The target is the sulfhydryl oxidase of Singapore grouper iridovirus.

Target sequence: MCLSIKMQRRYSVESKLSVKNASLLEGGGFGPHGFGPAMWFTFHTGAAAQACKGGSLTASEHEAWEHFIRSMWVCIPCQTCSVHFKNMLRDIDFTLVCTGIDVFKLSVDMHNRVNTRLNKPCMSLEKAKRLYGLDTKTGPPVVVSYRARLFQ

Starting minibinder sequence: MTNEEIAEEKWPELAEFLRRLLDKGKRGEFAKIFGLPPDSSDDEVIEKGRELHMAFMFPLLKEIEKRKK

Backbone model:
Amino acid sequence: MCLSIKMQRRYSVESKLSVKNASLLEGGGFGPHGFGPAMWFTFHTGAAAQACKGGSLTASEHEAWEHFIRSMWVCIPCQTCSVHFKNMLRDIDFTLVCTGIDVFKLSVDMHNRVNTRLNKPCMSLEKAKRLYGLDTKTGPPVVVSYRARLFQ
Amino acid sequence: MTNEEIAEEKWPELAEFLRRLLDKGKRGEFAKIFGLPPDSSDDEVIEKGRELHMAFMFPLLKEIEKRKK
């Protein structure tokens, strides 16, 4: 009956990540169970969802996206990685980020810059668009079956 | 609203979007990205996505709020 104590400690990102990272050292601390997948999944999925809304970002949306992207480094547990992420921000002209698809393109470019530094494979923008459902051949799928499942 | 509540409020929209990707046959790719077994169910992939979203967004929102003071 120690589950409740462990459940409280599960919200300690630092504690949980250190245990998983130790068991996955082959991934250099950014393997499938590290902090990176959480950050990139959130960034890419959010950007893709924005892109599917279409149109230009509102001024409020642009401000929110810029603030989010500029702030992400604070939560990166690896100090070297955090510094590199922060330095990458110097190269970004946010006045050129006008649409949700621009946000998505930026997220892919930033991910590829990180992967290049880490000697990990990069993904072309076109392949990333296909993965996240933004290719020019198809729109978002009809979600009837998803809504039924969501009611569980 | 607390930062946890804000992060939880955003998840349903992202979950709907992720579910649509799984319906397009991307389950295996997202299972791999999330470090799940390749035979994981759609629901298991969605729940992992929620865990990752919360694990990232909650501490980020807390740190952003703290730094605005």

All structures and binding changes described here are computed predictions, not measurements.

The first variant changes binder arginine 19 to isoleucine, phenylalanine 56 to valine and lysine 68 to histidine, and its predicted affinity sinks far below that of the starting design, the initial incumbent. Binder Phe56, on helix 3, originally packs among target Phe35, Ala38, Met39, Thr42, Phe68 and Met72, while the other two positions make little or no contact. No reliable complex emerges. Valine may underfill this largely hydrophobic pocket, although its effect is not isolated.

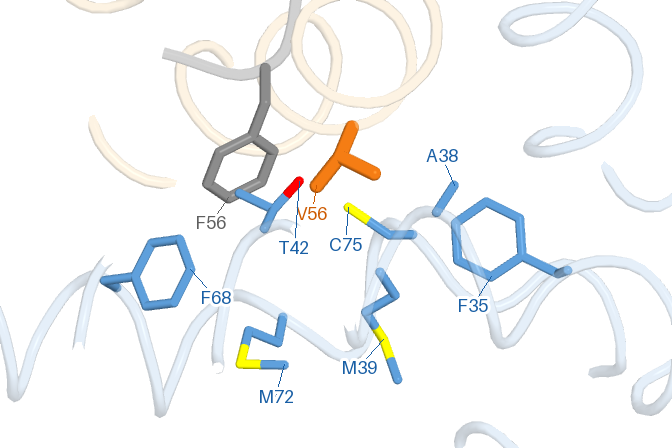
Phenylalanine 56 to valine, with the old side chain gray, the new one orange and target residues, including Phe35, Met39 and Phe68, blue. Here and below, any dashes link polar atoms that lie close in one sampled model; the text follows the consensus of the predictions, so the two can differ.

Given leucine 52 to glutamate, the variant is expected to fall far short of the incumbent in binding. Glutamate keeps this helix 3 position against target Ala38 and adds a hydrogen bond to its backbone, but the binder shifts. Partly burying a charge may cost more than the bond returns.

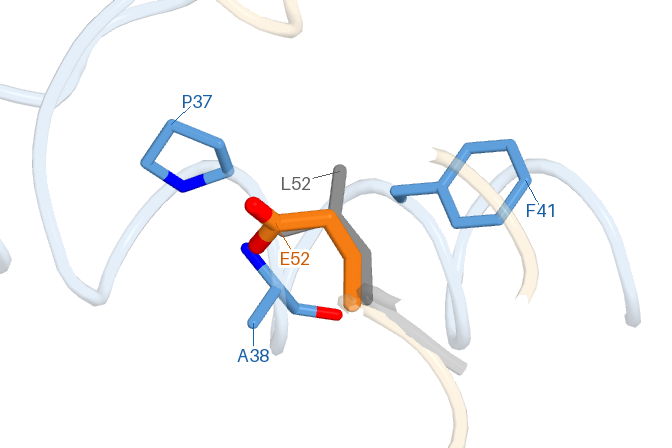
Leucine 52 to glutamate, with target Pro37, Ala38 and Phe41.

After proline 12 to glutamate, alanine 15 to proline and phenylalanine 30 to leucine, predicted binding deteriorates sharply. Of these, only Phe30, on helix 2, has steady contacts beforehand, with target Leu131 and Tyr132. The variant cannot be placed with confidence, perhaps because the ring is lost or the new proline disrupts helix 1.

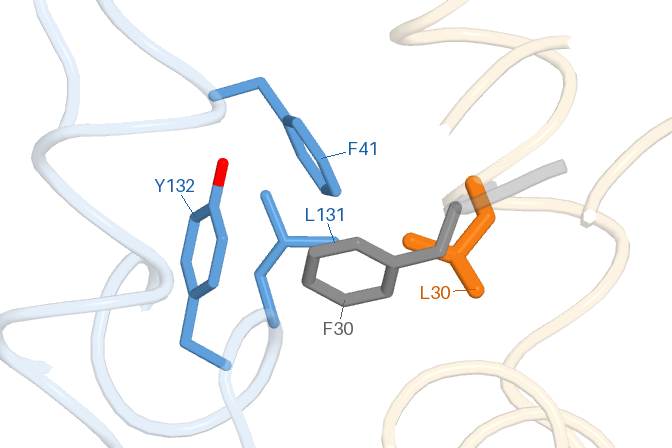
Phenylalanine 30 to leucine, with target Phe41, Leu131 and Tyr132.

With lysine 24 to glutamine, phenylalanine 56 to histidine and leucine 60 to lysine, modelled affinity drops far below the incumbent's. Binder Lys24 only grazes the target, whereas Leu60 lies against target Phe68, Ser71 and Cys75, a helical turn from binder Phe56. The new binding mode is uncertain, plausibly because polar side chains suit this hydrophobic surface poorly.

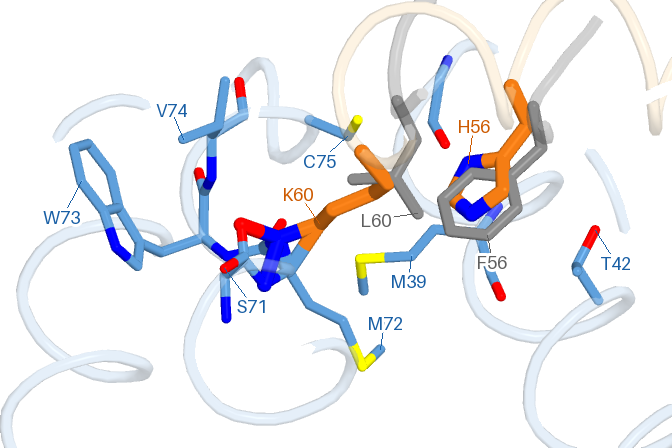
Phenylalanine 56 to histidine and leucine 60 to lysine, with target Met39, Ser71, Met72 and Cys75.

Given leucine 14 to glutamate and phenylalanine 56 to tryptophan, the variant is expected to bind far more weakly than the incumbent. Binder Leu14, on helix 1, originally rests on target Thr45. A charge may be unwelcome there, and tryptophan may overfill the pocket around position 56, but there is no dependable structure to test either idea.

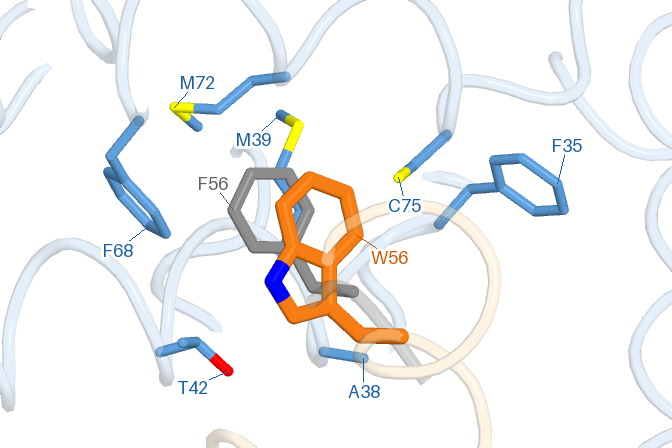
Phenylalanine 56 to tryptophan, with target Phe35, Met39, Phe68 and Met72.

Computed binding after arginine 67 to asparagine deteriorates. The long arginine near the end of helix 3 lies against target Val74, whereas asparagine makes no lasting contact and the binder moves. Reach therefore appears useful here.

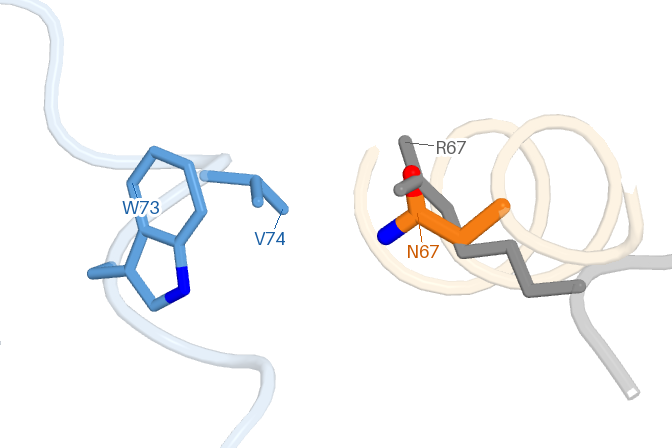
Arginine 67 to asparagine, with target Trp73 and Val74.

The phenylalanine 56 to tyrosine variant's predicted affinity sinks far below the incumbent's. Tyrosine retains most of the pocket contacts but loses target Met72, and the displaced binder brings its Arg67 against target Trp73. Since only a hydroxyl is added, the pocket seems intolerant of extra length or polarity at the ring's tip.

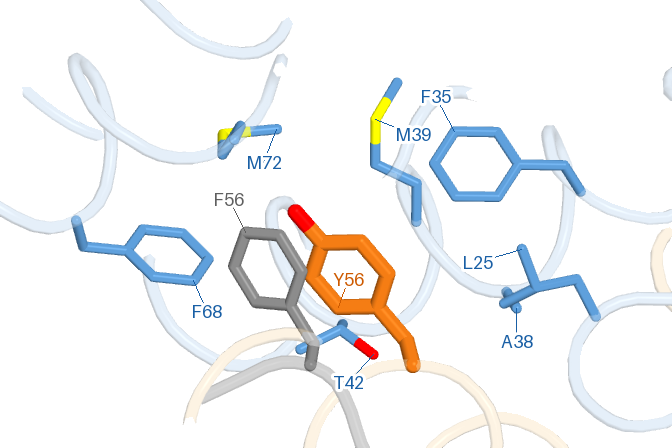
Phenylalanine 56 to tyrosine, with target Phe35, Met39, Phe68 and Met72.

Given arginine 19 to lysine and phenylalanine 30 to histidine, binding is expected to fall far short of the incumbent's. No trustworthy arrangement is found. The first substitution is conservative and affects no steady contact, so the likelier cause is a more polar ring where binder Phe30 meets target Leu131 and Tyr132.

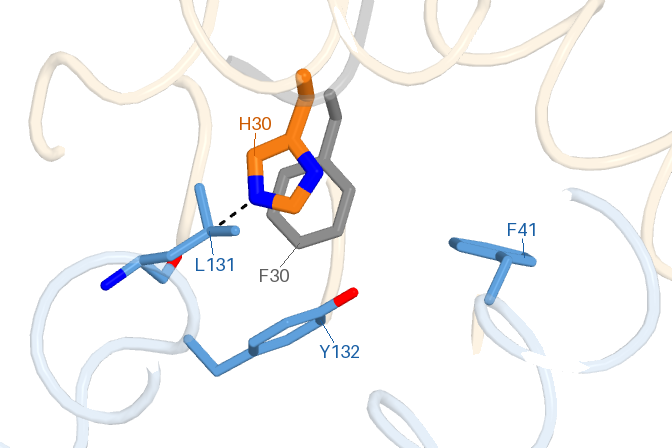
Phenylalanine 30 to histidine, with target Phe41, Leu131 and Tyr132.

After leucine 52 to alanine, methionine 57 to phenylalanine and arginine 67 to lysine, modelled binding deteriorates greatly. In the incumbent, these helix 3 residues touch target Ala38, Thr42 and Val74, respectively. All three contacts change chemistry or shape at once and the resulting complex is unresolved, so no single substitution can be blamed.

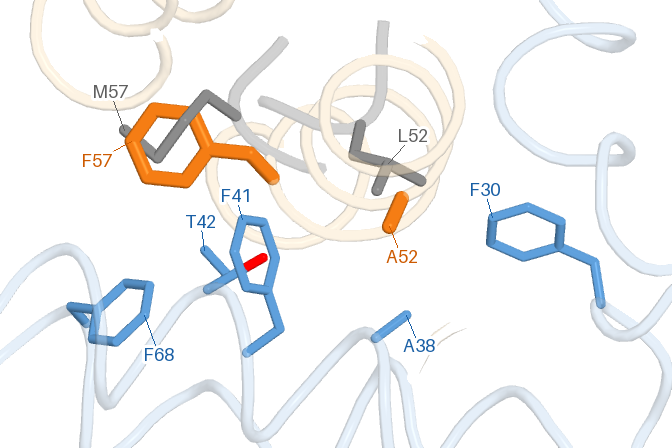
Leucine 52 to alanine and methionine 57 to phenylalanine, with target Ala38, Phe41 and Thr42.

The leucine 18 to alanine variant's computed affinity falls below the incumbent's. Leucine extends from helix 1 to target Phe41, but alanine has no steady partner, and the binder repositions. A methyl group is probably too short to cover the ring.

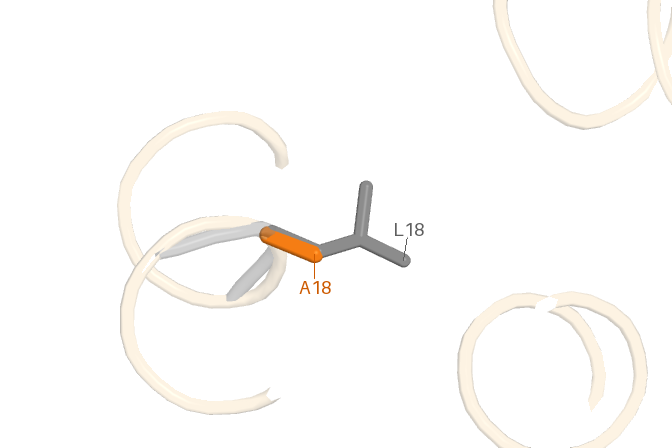
Leucine 18 to alanine, with the old binder overlaid on the new pose and no target residue close enough to draw.

Given aspartate 43 to isoleucine, the variant is expected to surpass the incumbent in binding. The binder settles differently, yet neither side chain at this helix 3 position steadily touches the target, so the contacts do not explain the gain. The substitution is carried forward.

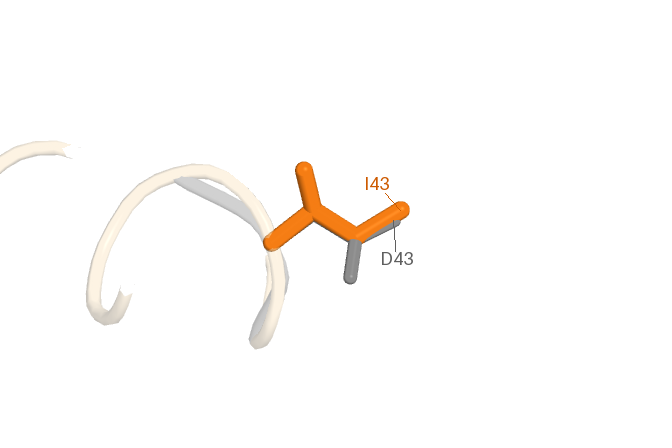
Aspartate 43 to isoleucine, with the old binder overlaid on the new pose and no target residue near enough to show.

Predicted binding after lysine 24 to arginine deteriorates sharply relative to the new incumbent. The helix 1 lysine brushes target Gly133, Thr136 and Gly139, while arginine, in a shifted complex, brushes only Gly133. Such faint contacts do not readily account for so large a loss.

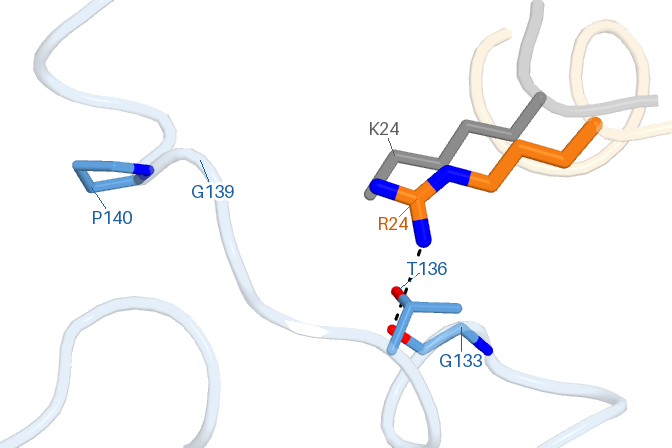
Lysine 24 to arginine, with target Gly133, Thr136, Gly139 and Pro140.

With alanine 55 to lysine and phenylalanine 56 to tryptophan, modelled affinity sinks far below the incumbent's. Binder Ala55 originally skims target Ala38, beside the pocket holding binder Phe56. Tryptophan again accompanies an unreliable complex, which is consistent with crowding, although the lysine may contribute.

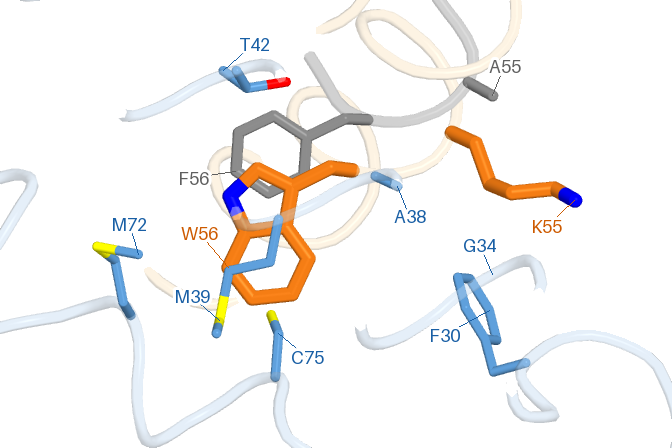
Alanine 55 to lysine and phenylalanine 56 to tryptophan, with target Ala38, Met39, Thr42 and Met72.

Given leucine 14 to valine, lysine 32 to glutamate and leucine 52 to alanine, the variant is expected to bind far less well than the incumbent. Position 14 trades target Thr45 for Phe41, position 32 loses a glancing contact with target Arg10, and position 52 keeps target Ala38 but loses Pro37. As the binder moves, its Trp11, Ile33 and Arg67 lose their packing against target Phe41, Leu131 and Val74, respectively. This widespread loosening probably underlies the decline.

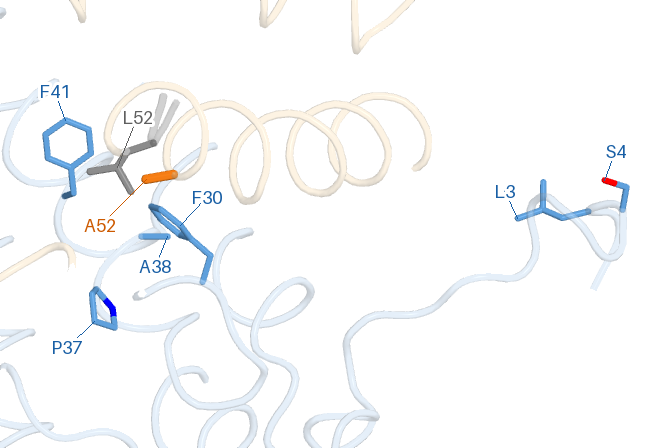
Leucine 52 to alanine, with target Pro37, Ala38 and Phe41.

After glutamate 13 to isoleucine and isoleucine 33 to aspartate, computed binding deteriorates severely. Beforehand, binder Glu13 touches target Tyr146, and binder Ile33, on helix 2, rests against target Arg10 and Leu131. The variant has no well-defined placement. A carboxylate would be a poor partner for the target leucine, but either substitution could be responsible.

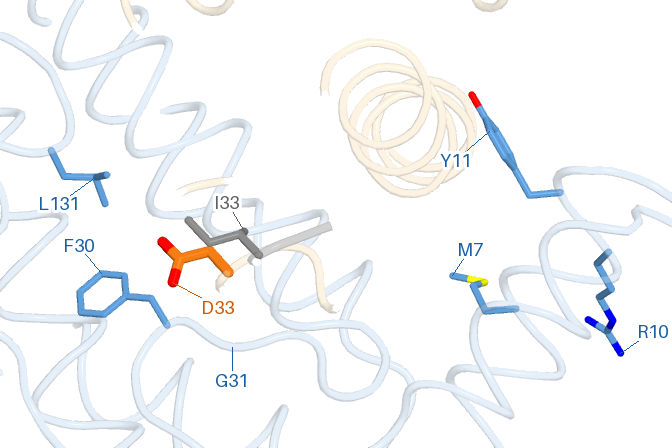
Isoleucine 33 to aspartate, with target Met7, Arg10, Tyr11 and Leu131.

With phenylalanine 17 to glutamine and phenylalanine 34 to leucine, predicted affinity rises above the incumbent's. On helix 1, Gln17 loses target Cys52 but keeps Thr45, Ala48 and Ala49, and its amide hydrogen-bonds to the backbone of target Tyr132. On helix 2, Leu34 preserves the contact with target Phe41. The binder also shifts, so that its Glu13 forms a salt bridge with target Lys53 and its Leu14 gains target Thr42 and Gly46. Adding polar bonds while retaining packing plausibly explains the gain, and both substitutions are kept.

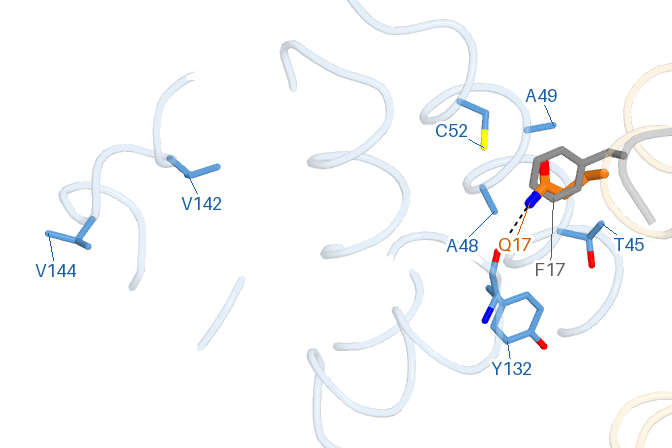
Phenylalanine 17 to glutamine, with target Thr45, Ala48, Ala49, Cys52 and Tyr132.

Given lysine 24 to arginine, leucine 52 to alanine and isoleucine 64 to leucine, the variant is expected to surpass the incumbent in binding. Position 24 exchanges a hydrogen bond to the backbone of target Gly133 for packing on that residue and a salt bridge with target Asp135. Binder Ala52 touches target Phe41 as well as Ala38, and binder Leu64 reaches target Val74 as well as Ser71. In the adjusted complex, binder Phe30 also meets target Phe41. All three substitutions are retained. Because Arg24 fares badly alone and Ala52 appears in two weaker variants, their value probably depends on the surrounding sequence.

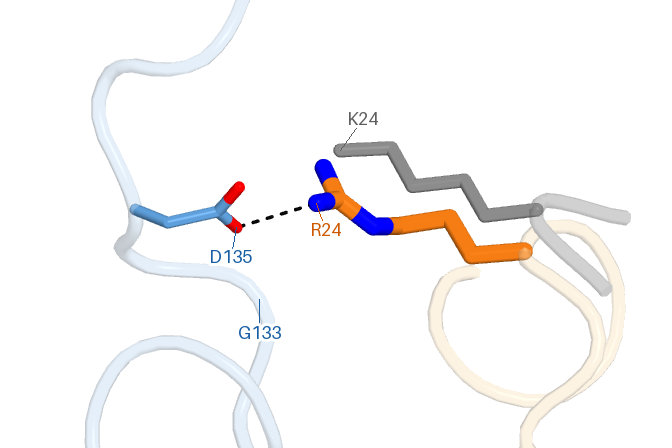
Lysine 24 to arginine, with target Gly133 and Asp135.

This last variant is the best overall, carrying Gln17, Arg24, Leu34, Ile43, Ala52 and Leu64. Its interface is modelled with confidence, and it is predicted to bind far better than the starting design.

Final sequence: MTNEEIAEEKWPELAEQLRRLLDRGKRGEFAKILGLPPDSSDIEVIEKGREAHMAFMFPLLKELEKRKK

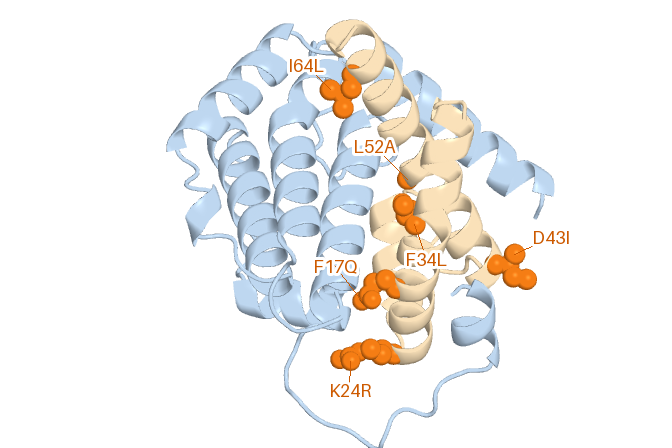
The final complex, with the target pale blue, the binder pale orange and side chains that differ from the start as orange spheres.

The predictions favor a binder with a closely fitted hydrophobic center. Position 56 prefers phenylalanine in the pocket lined by target Phe35, Met39, Phe68 and Met72. Binder Leu60, Leu64 and a long Arg67 extend that packing across target Ser71, Val74 and Cys75. Binder Trp11, Leu18, Phe30, Leu34 and Ala52 surround target Phe41, with Phe30 also covering target Leu131 and Tyr132, while binder Leu14 sits on target Thr45.

Around this center, the favored design pairs polar side chains with specific partners: binder Glu13 with target Lys53, binder Gln17 with the backbone of target Tyr132 and, in this sequence context, binder Arg24 with target Asp135. Isoleucine is preferred to aspartate at binder position 43 despite making no steady contact. The predictions argue against tyrosine at binder position 56, glutamate at 52 and shortened side chains at 18 or 67. On the weaker evidence of combined substitutions, they also disfavor other replacements of binder Phe56 or Phe30, charges at positions 14, 33 or 60, and a new proline within helix 1.